Designing a minibinder against epididymal-specific lipocalin-6

This site poses a problem of mixed chemistry. Exposed strands carry acidic, basic and nonpolar side chains close together, and a neighbouring helix adds more nonpolar surface. A binder must cover the greasy parts without stranding polar groups away from water. The target is epididymal-specific lipocalin-6 from Dipodomys, and the binder is a 75-residue helical protein.

Target sequence: MPGTLAGWLGRLDPNQLLGPWYVLAVASQEKNFVVEKNVRSIEGVMVTLTPENKLRVRSSLRRLDGCHQRTVELLKQESRWVFENPSLGVLDFRVLGTNFKDYAIIFMQLEQEDEAFSTVELYSRTAVASQEAMRLFTKWSKSLGFLSHEQVQLQEDLTCAHEIVQGVRSAL

Starting binder: EEEEEEEEKDEYSNNAFVKANKFFKRLLRKGKNSKDLKKTRKAARKFFDVLIEKIFTDDPDDLEEIYKEFKRKVR

The predicted pose of the binder on its target:
Amino acid sequence: MPGTLAGWLGRLDPNQLLGPWYVLAVASQEKNFVVEKNVRSIEGVMVTLTPENKLRVRSSLRRLDGCHQRTVELLKQESRWVFENPSLGVLDFRVLGTNFKDYAIIFMQLEQEDEAFSTVELYSRTAVASQEAMRLFTKWSKSLGFLSHEQVQLQEDLTCAHEIVQGVRSAL
Amino acid sequence: EEEEEEEEKDEYSNNAFVKANKFFKRLLRKGKNSKDLKKTRKAARKFFDVLIEKIFTDDPDDLEEIYKEFKRKVR
């Protein structure tokens, strides 16, 4: 069932995720998200495959003092991609759907000692989301129980995203 | 106002994924025994796989039954 969302529920060929992405929208249940969502900007992500067949997800996001980068390396466990770190917890990374061309809807759950936090992100190859991509992001975020105020379209400031997507480094 | 917030919270609390996730979080807080916690995480991961697939079938009655099965498996 190639080429349709109905045929790709939760399982994706990792080669289709490789390369640069913009994160254009986020739904999150983290406590600080509601306070911080309106000052968060579009993020950049680079997905690569390591020699050990892990998915390396490198992201660049804006903080108050500039651009910050984070990296996780996901190991495939059965039908899931998982990052484990004793001090951070266990991150489950999953593709909810994609049109196999210019967007993907990503679900992540971070399990910590006695808590779990879920996040949905809209990945886009371009800095402007299609109407189809935004509609599906909103629909699935609602289906997963994210309230309206737990969702946001990120501010259109591409400075930090371009450090990863275009390889432009901050002159600072 | 408060009535609109009450309605949104009622819809949120009736969502099967939200109920299952809250139940999972309670088990994490109670399951300090390493054997219980490992069993709970394994069952929850299987439950998330089933929930994710069912959300995209657009059948809300199935979601409630899946939640009930999850509770039985991770007691």

All structures here are predicted, and every binding outcome is inferred from them, not measured. Each mutant is compared with the template, meaning the best design so far. Mutations are always in the binder.

1. We begin with R29Y and R45E. Binder R29, in helix 2, rests on target D114, while R45, in helix 3, pairs with target E111 but also lies against the like-charged R80. This mutant's predicted binding is weaker than the template's. It cannot be placed on the target with confidence, so we have no new contacts to read and cannot blame either mutation individually.

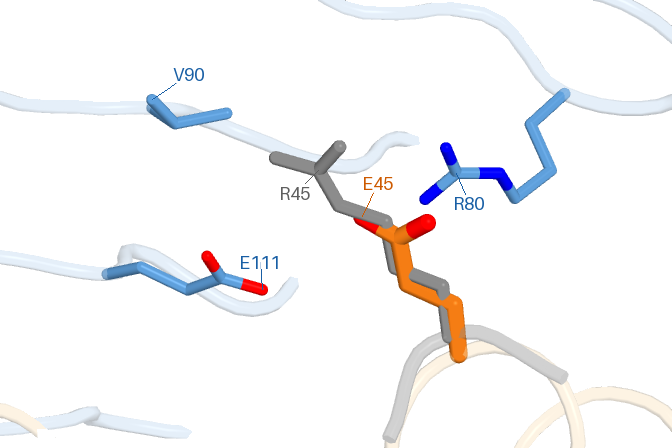
R45E near target R80, V90 and E111, with the mutant laid onto the earlier pose; in close-ups the old side chain is gray, the new one orange and the target's residues blue. Only one of the repeated predictions is pictured each time, with dashes for its possible hydrogen bonds; a bond that most other predictions lack is treated as absent in the text.

2. R45S removes the same arginine, with its attraction to target E111 and its repulsion from R80. The predicted outcome is a wash. S45 makes a backbone hydrogen bond to target R94, and losing one favorable and one unfavorable charge pairing may roughly cancel. The template stays.

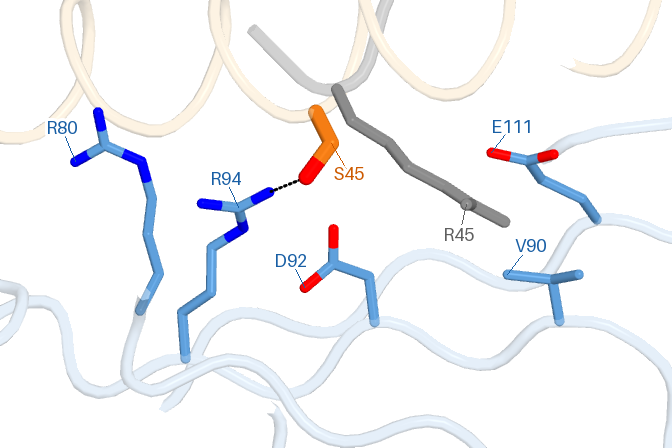
R45S with target R80, V90, D92, R94 and E111.

3. Now R45S is combined with F56L. Binder F56, late in helix 3, packs against target L96 and W140. What follows is a large enhancement of predicted binding, and both mutations enter the template. L56 keeps those partners and adds target L144, while S45 hydrogen-bonds to target R80 and R94. Leucine probably fits this nonpolar patch better than a rigid ring does. Since R45S alone changes little, F56L makes the difference here, although it may need the serine.

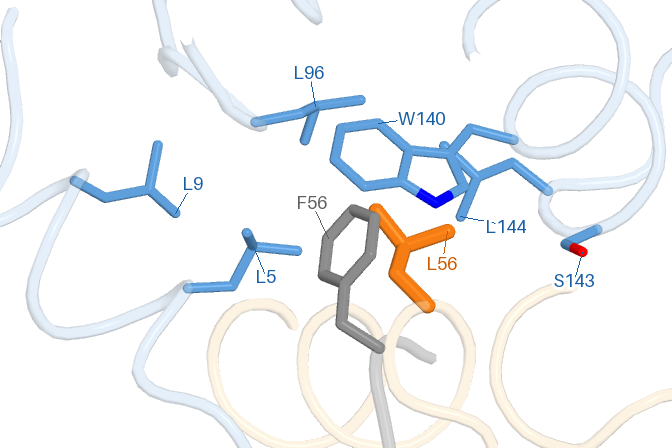
F56L among target L5, L9, L96, W140, S143 and L144.

4. L28V shortens a helix 2 residue that lies on target D114, E115 and A116. Against the template, the mutant is predicted to bind better, and V28 is carried forward. Valine contacts target E111 and A116, and binder K25 gains packing on target F117. The smaller side chain may let the helix settle closer to this acidic stretch.

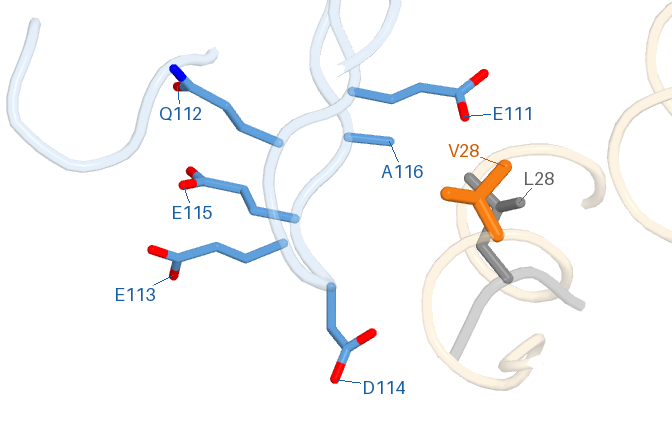
L28V beside target residues E111 through A116.

5. F17Y adds a hydroxyl to a helix 2 ring that packs on target F107 and L144. Modelled binding is far weaker than the template's. Y17 keeps both partners, but other contacts disappear, including the salt bridge from binder K38 to target E84. A plausible cost is burying a hydroxyl that has no hydrogen-bond partner.

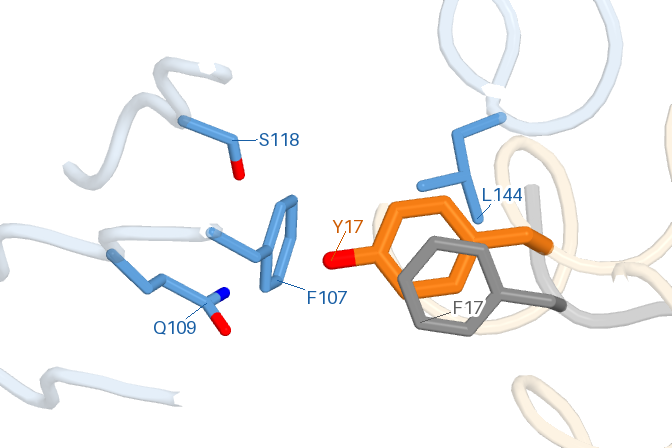
F17Y with target F107, Q109, S118 and L144.

6. R41Y replaces a helix 3 arginine that forms salt bridges with target E84 and E111 and packs on V90. The predicted outcome is a large loss. Y41 touches only target L91, and the binder shifts. A neutral ring cannot stand in for a cation between two carboxylates, so this arginine probably helps fix the pose.

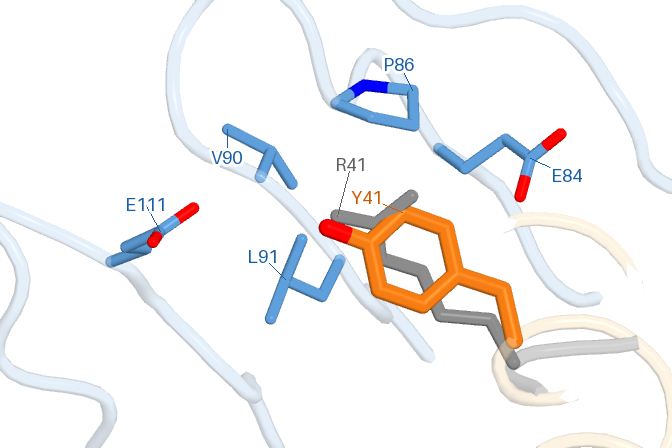
R41Y with target E84, P86, V90, L91 and E111.

7. F17W enlarges the ring that lies on target F107 and L144. No net effect on binding is predicted, and the template keeps F17. Tryptophan retains both contacts and hydrogen-bonds to the backbone of L144. Size alone is therefore unlikely to explain the tyrosine result; tryptophan's polar group finds a partner, which may be why it is tolerated.

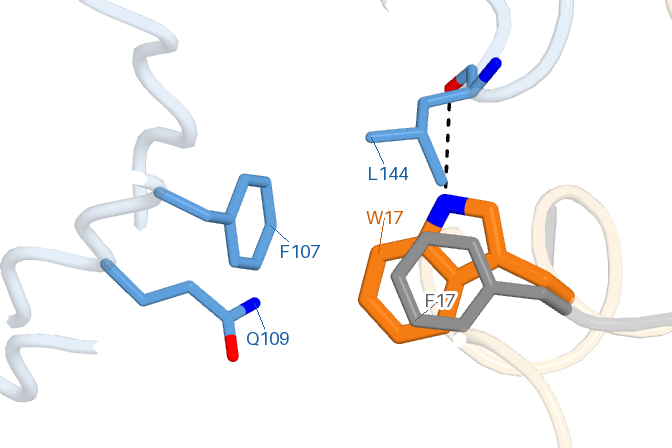
F17W with target F107, Q109 and L144.

8. Y12W alters the loop between the first two helices, where the tyrosine packs on target L147. The mutant is computed to bind worse than the template. W12 leaves L147 and only grazes target K142 and S143, suggesting that the larger ring cannot use the tyrosine's resting place.

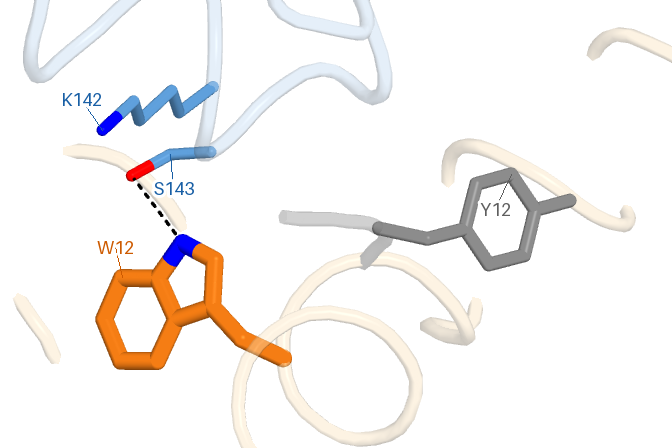
Y12W near target K142 and S143, with the old binder laid onto the new pose.

9. F17Q puts an amide in place of the ring that covers target F107 and L144. Predicted binding is far weaker. The binder adopts a different pose, with Q17 hydrogen-bonded to target S118 and touching L144 and F146. Contact with F107 is gone, consistent with a need for a large, mostly nonpolar group here.

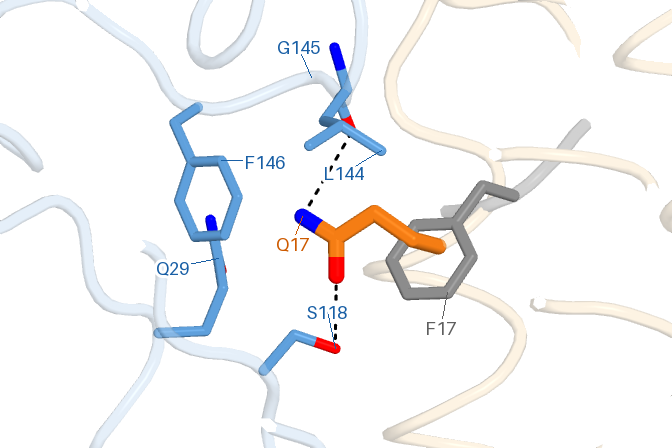
F17Q with target Q29, S118, L144, G145 and F146, the old binder laid onto the new pose.

10. D10K is paired with F17Y. Binder D10, in helix 1, has no steady target contact, while F17 lies on target F107 and L144. The computed outcome is a large loss. K10 also makes no lasting contact, Y17 keeps the old partners, and binder L56 loses target L144. F17Y alone already does comparable harm, so we learn only that D10K does not rescue it.

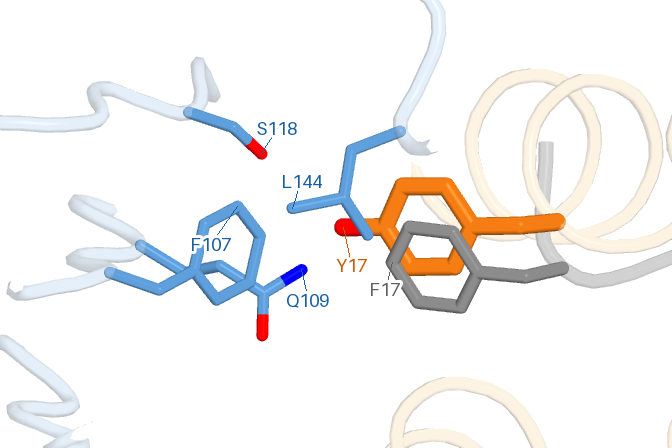
F17Y, here accompanied by D10K, with target F107, Q109, S118 and L144.

11. R29N changes a helix 2 residue that now only brushes target D114. The mutant is predicted to be on par with the template and is not adopted. N29 is just as lightly engaged, with target A116, which suggests that this position lies at the margin of the interface.

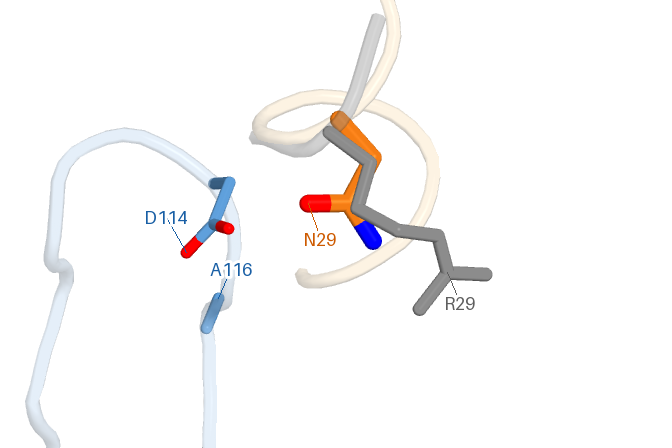
R29N near target D114 and A116.

12. Next come E8M and N15H. Binder E8, in helix 1, skims target L147 and S148, and the loop residue N15 hydrogen-bonds to the backbone of target S143. Predicted binding falls far below the template's. Neither new residue holds a steady contact, and the pose shifts. The lost hydrogen bond is a reasonable suspect, but this pair cannot separate the two effects.

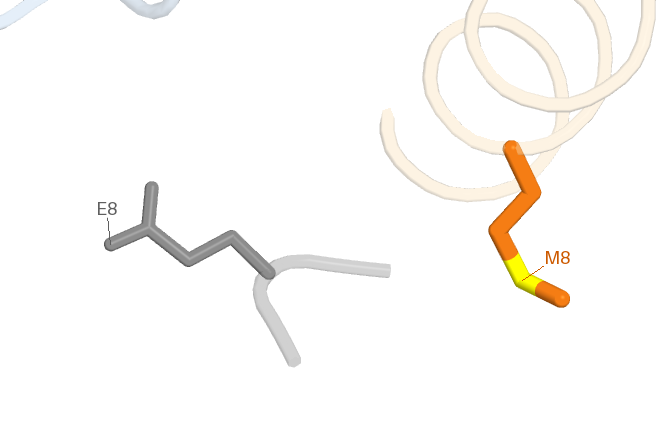
E8M, with the old binder laid onto the new pose and no target residue close enough to draw.

13. E11R and L56K are made together. Binder E11, in helix 1, has no stable target partner, whereas L56 sits against target L96, W140 and L144. A severe impairment is predicted. R11 remains unengaged; K56 keeps W140 and hydrogen-bonds to the backbone of L96, but loses L144 as the binder shifts. A charge in this nonpolar patch is the likelier cause, though it is not tested alone.

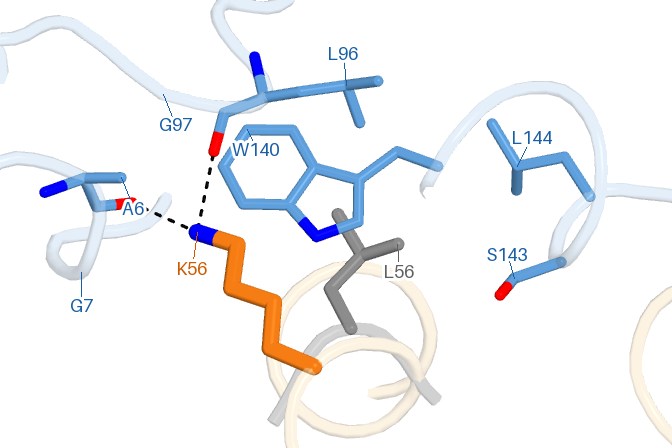
L56K with target A6, G7, L96, G97, W140, S143 and L144.

14. K25Q removes a charge from helix 2, where the lysine hydrogen-bonds to target Q29 and packs on A116 and F117. The modelled outcome is a gain, and Q25 joins the template. Glutamine keeps A116 and hydrogen-bonds to target S118. A neutral amide may suit these uncharged neighbours better, being cheaper than lysine to shield from water.

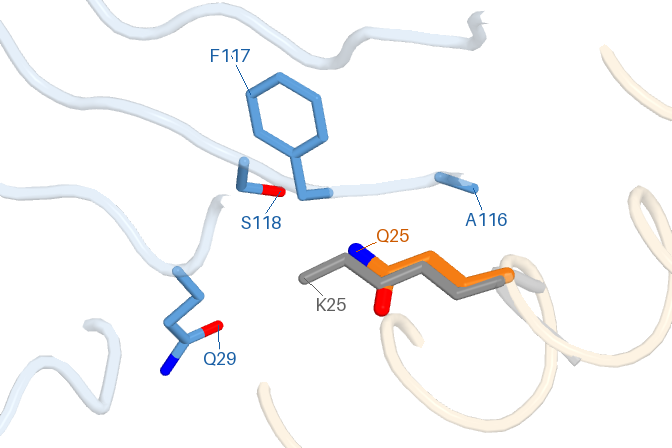
K25Q with target Q29, A116, F117 and S118.

15. V18R lengthens a helix 2 residue that lightly touches target L144 and G145. The mutant is expected to bind worse than the template. R18 gains a hydrogen bond to the backbone of G145 and a salt bridge with target E150. However, binder Q25 loses target S118, L56 loses L144, and T57 loses L5. New contacts at the edge apparently do not repay those given up elsewhere.

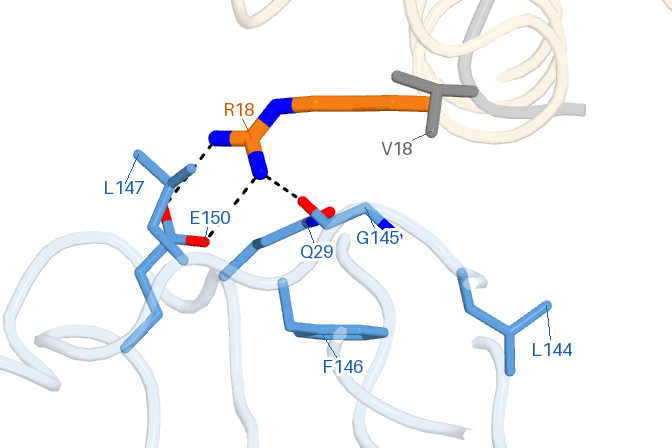
V18R with target Q29, L144, G145, F146, L147 and E150.

16. F48R replaces a helix 3 ring that lies over target Q109. Modelled binding is far weaker than the template's. R48 hydrogen-bonds to Q109 and pairs with target E111, but also approaches the positive R94. The pose shifts, and binder N21 and Q25 lose their hydrogen bonds to target Q109 and S118. Repulsion and disruption of this network probably outweigh the new salt bridge.

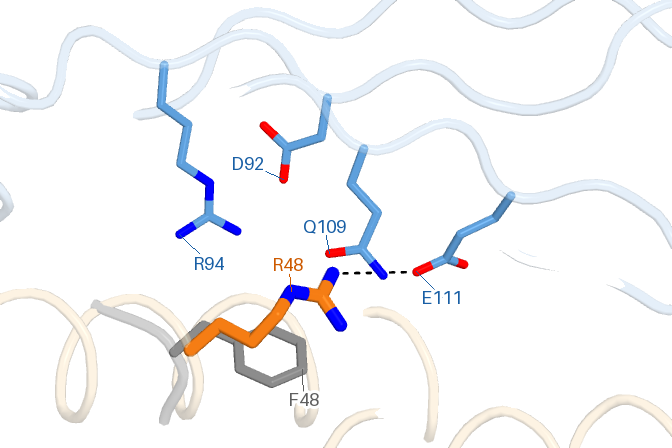
F48R with target D92, R94, Q109 and E111.

17. F48R is combined with D49E, changing both the ring over target Q109 and the adjacent aspartate that pairs with target R94. Again the predicted outcome is a large loss. R48 forms salt bridges with target D92 and E111 yet stays near R94, while E49 turns to target R80. The pose shifts, and binder Q25 again loses target S118. The longer acid does not rescue F48R, despite the added ion pairs.

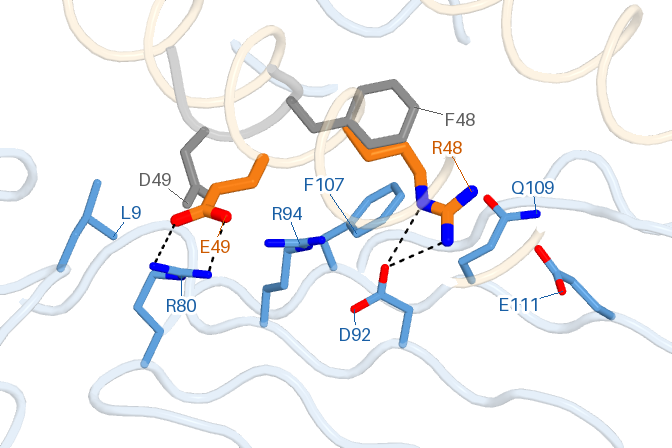
F48R and D49E with target L9, R80, D92, R94, F107, Q109 and E111.

The best design overall is mutant 14, carrying K25Q, L28V, R45S and F56L. It is predicted to bind far better than the starting binder, with a confidently modelled interface.

Final binder: EEEEEEEEKDEYSNNAFVKANKFFQRLVRKGKNSKDLKKTRKAASKFFDVLIEKILTDDPDDLEEIYKEFKRKVR

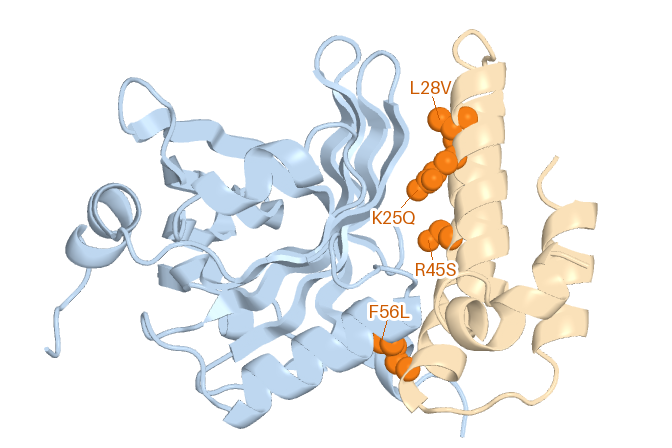
The final complex, with the target in pale blue, the binder in pale orange and the side chains that differ from the start as orange spheres.

What does this target want? On its nonpolar patch, the predictions favor leucine at binder position 56, against target L96, W140 and L144, and phenylalanine or tryptophan at 17, against target F107 and L144. Binder I52 also covers F107, though it is never varied. Across the strands, they favor arginine at 41 for target E111, phenylalanine at 48 over Q109, and a small polar serine at 45, beside the binder's D49, to meet target R80 and R94.

Along helix 2, the predictions favor a compact valine at 28 and a neutral glutamine at 25, which shares target S118 with binder N21. In the binder's loop they favor keeping Y12 and, less certainly, N15. They disfavor tyrosine or glutamine at 17, tyrosine at 41, arginine at 18 or 48, and probably a charge at 56. Above all, they disfavor buying a new salt bridge at the price of existing packing and hydrogen bonds.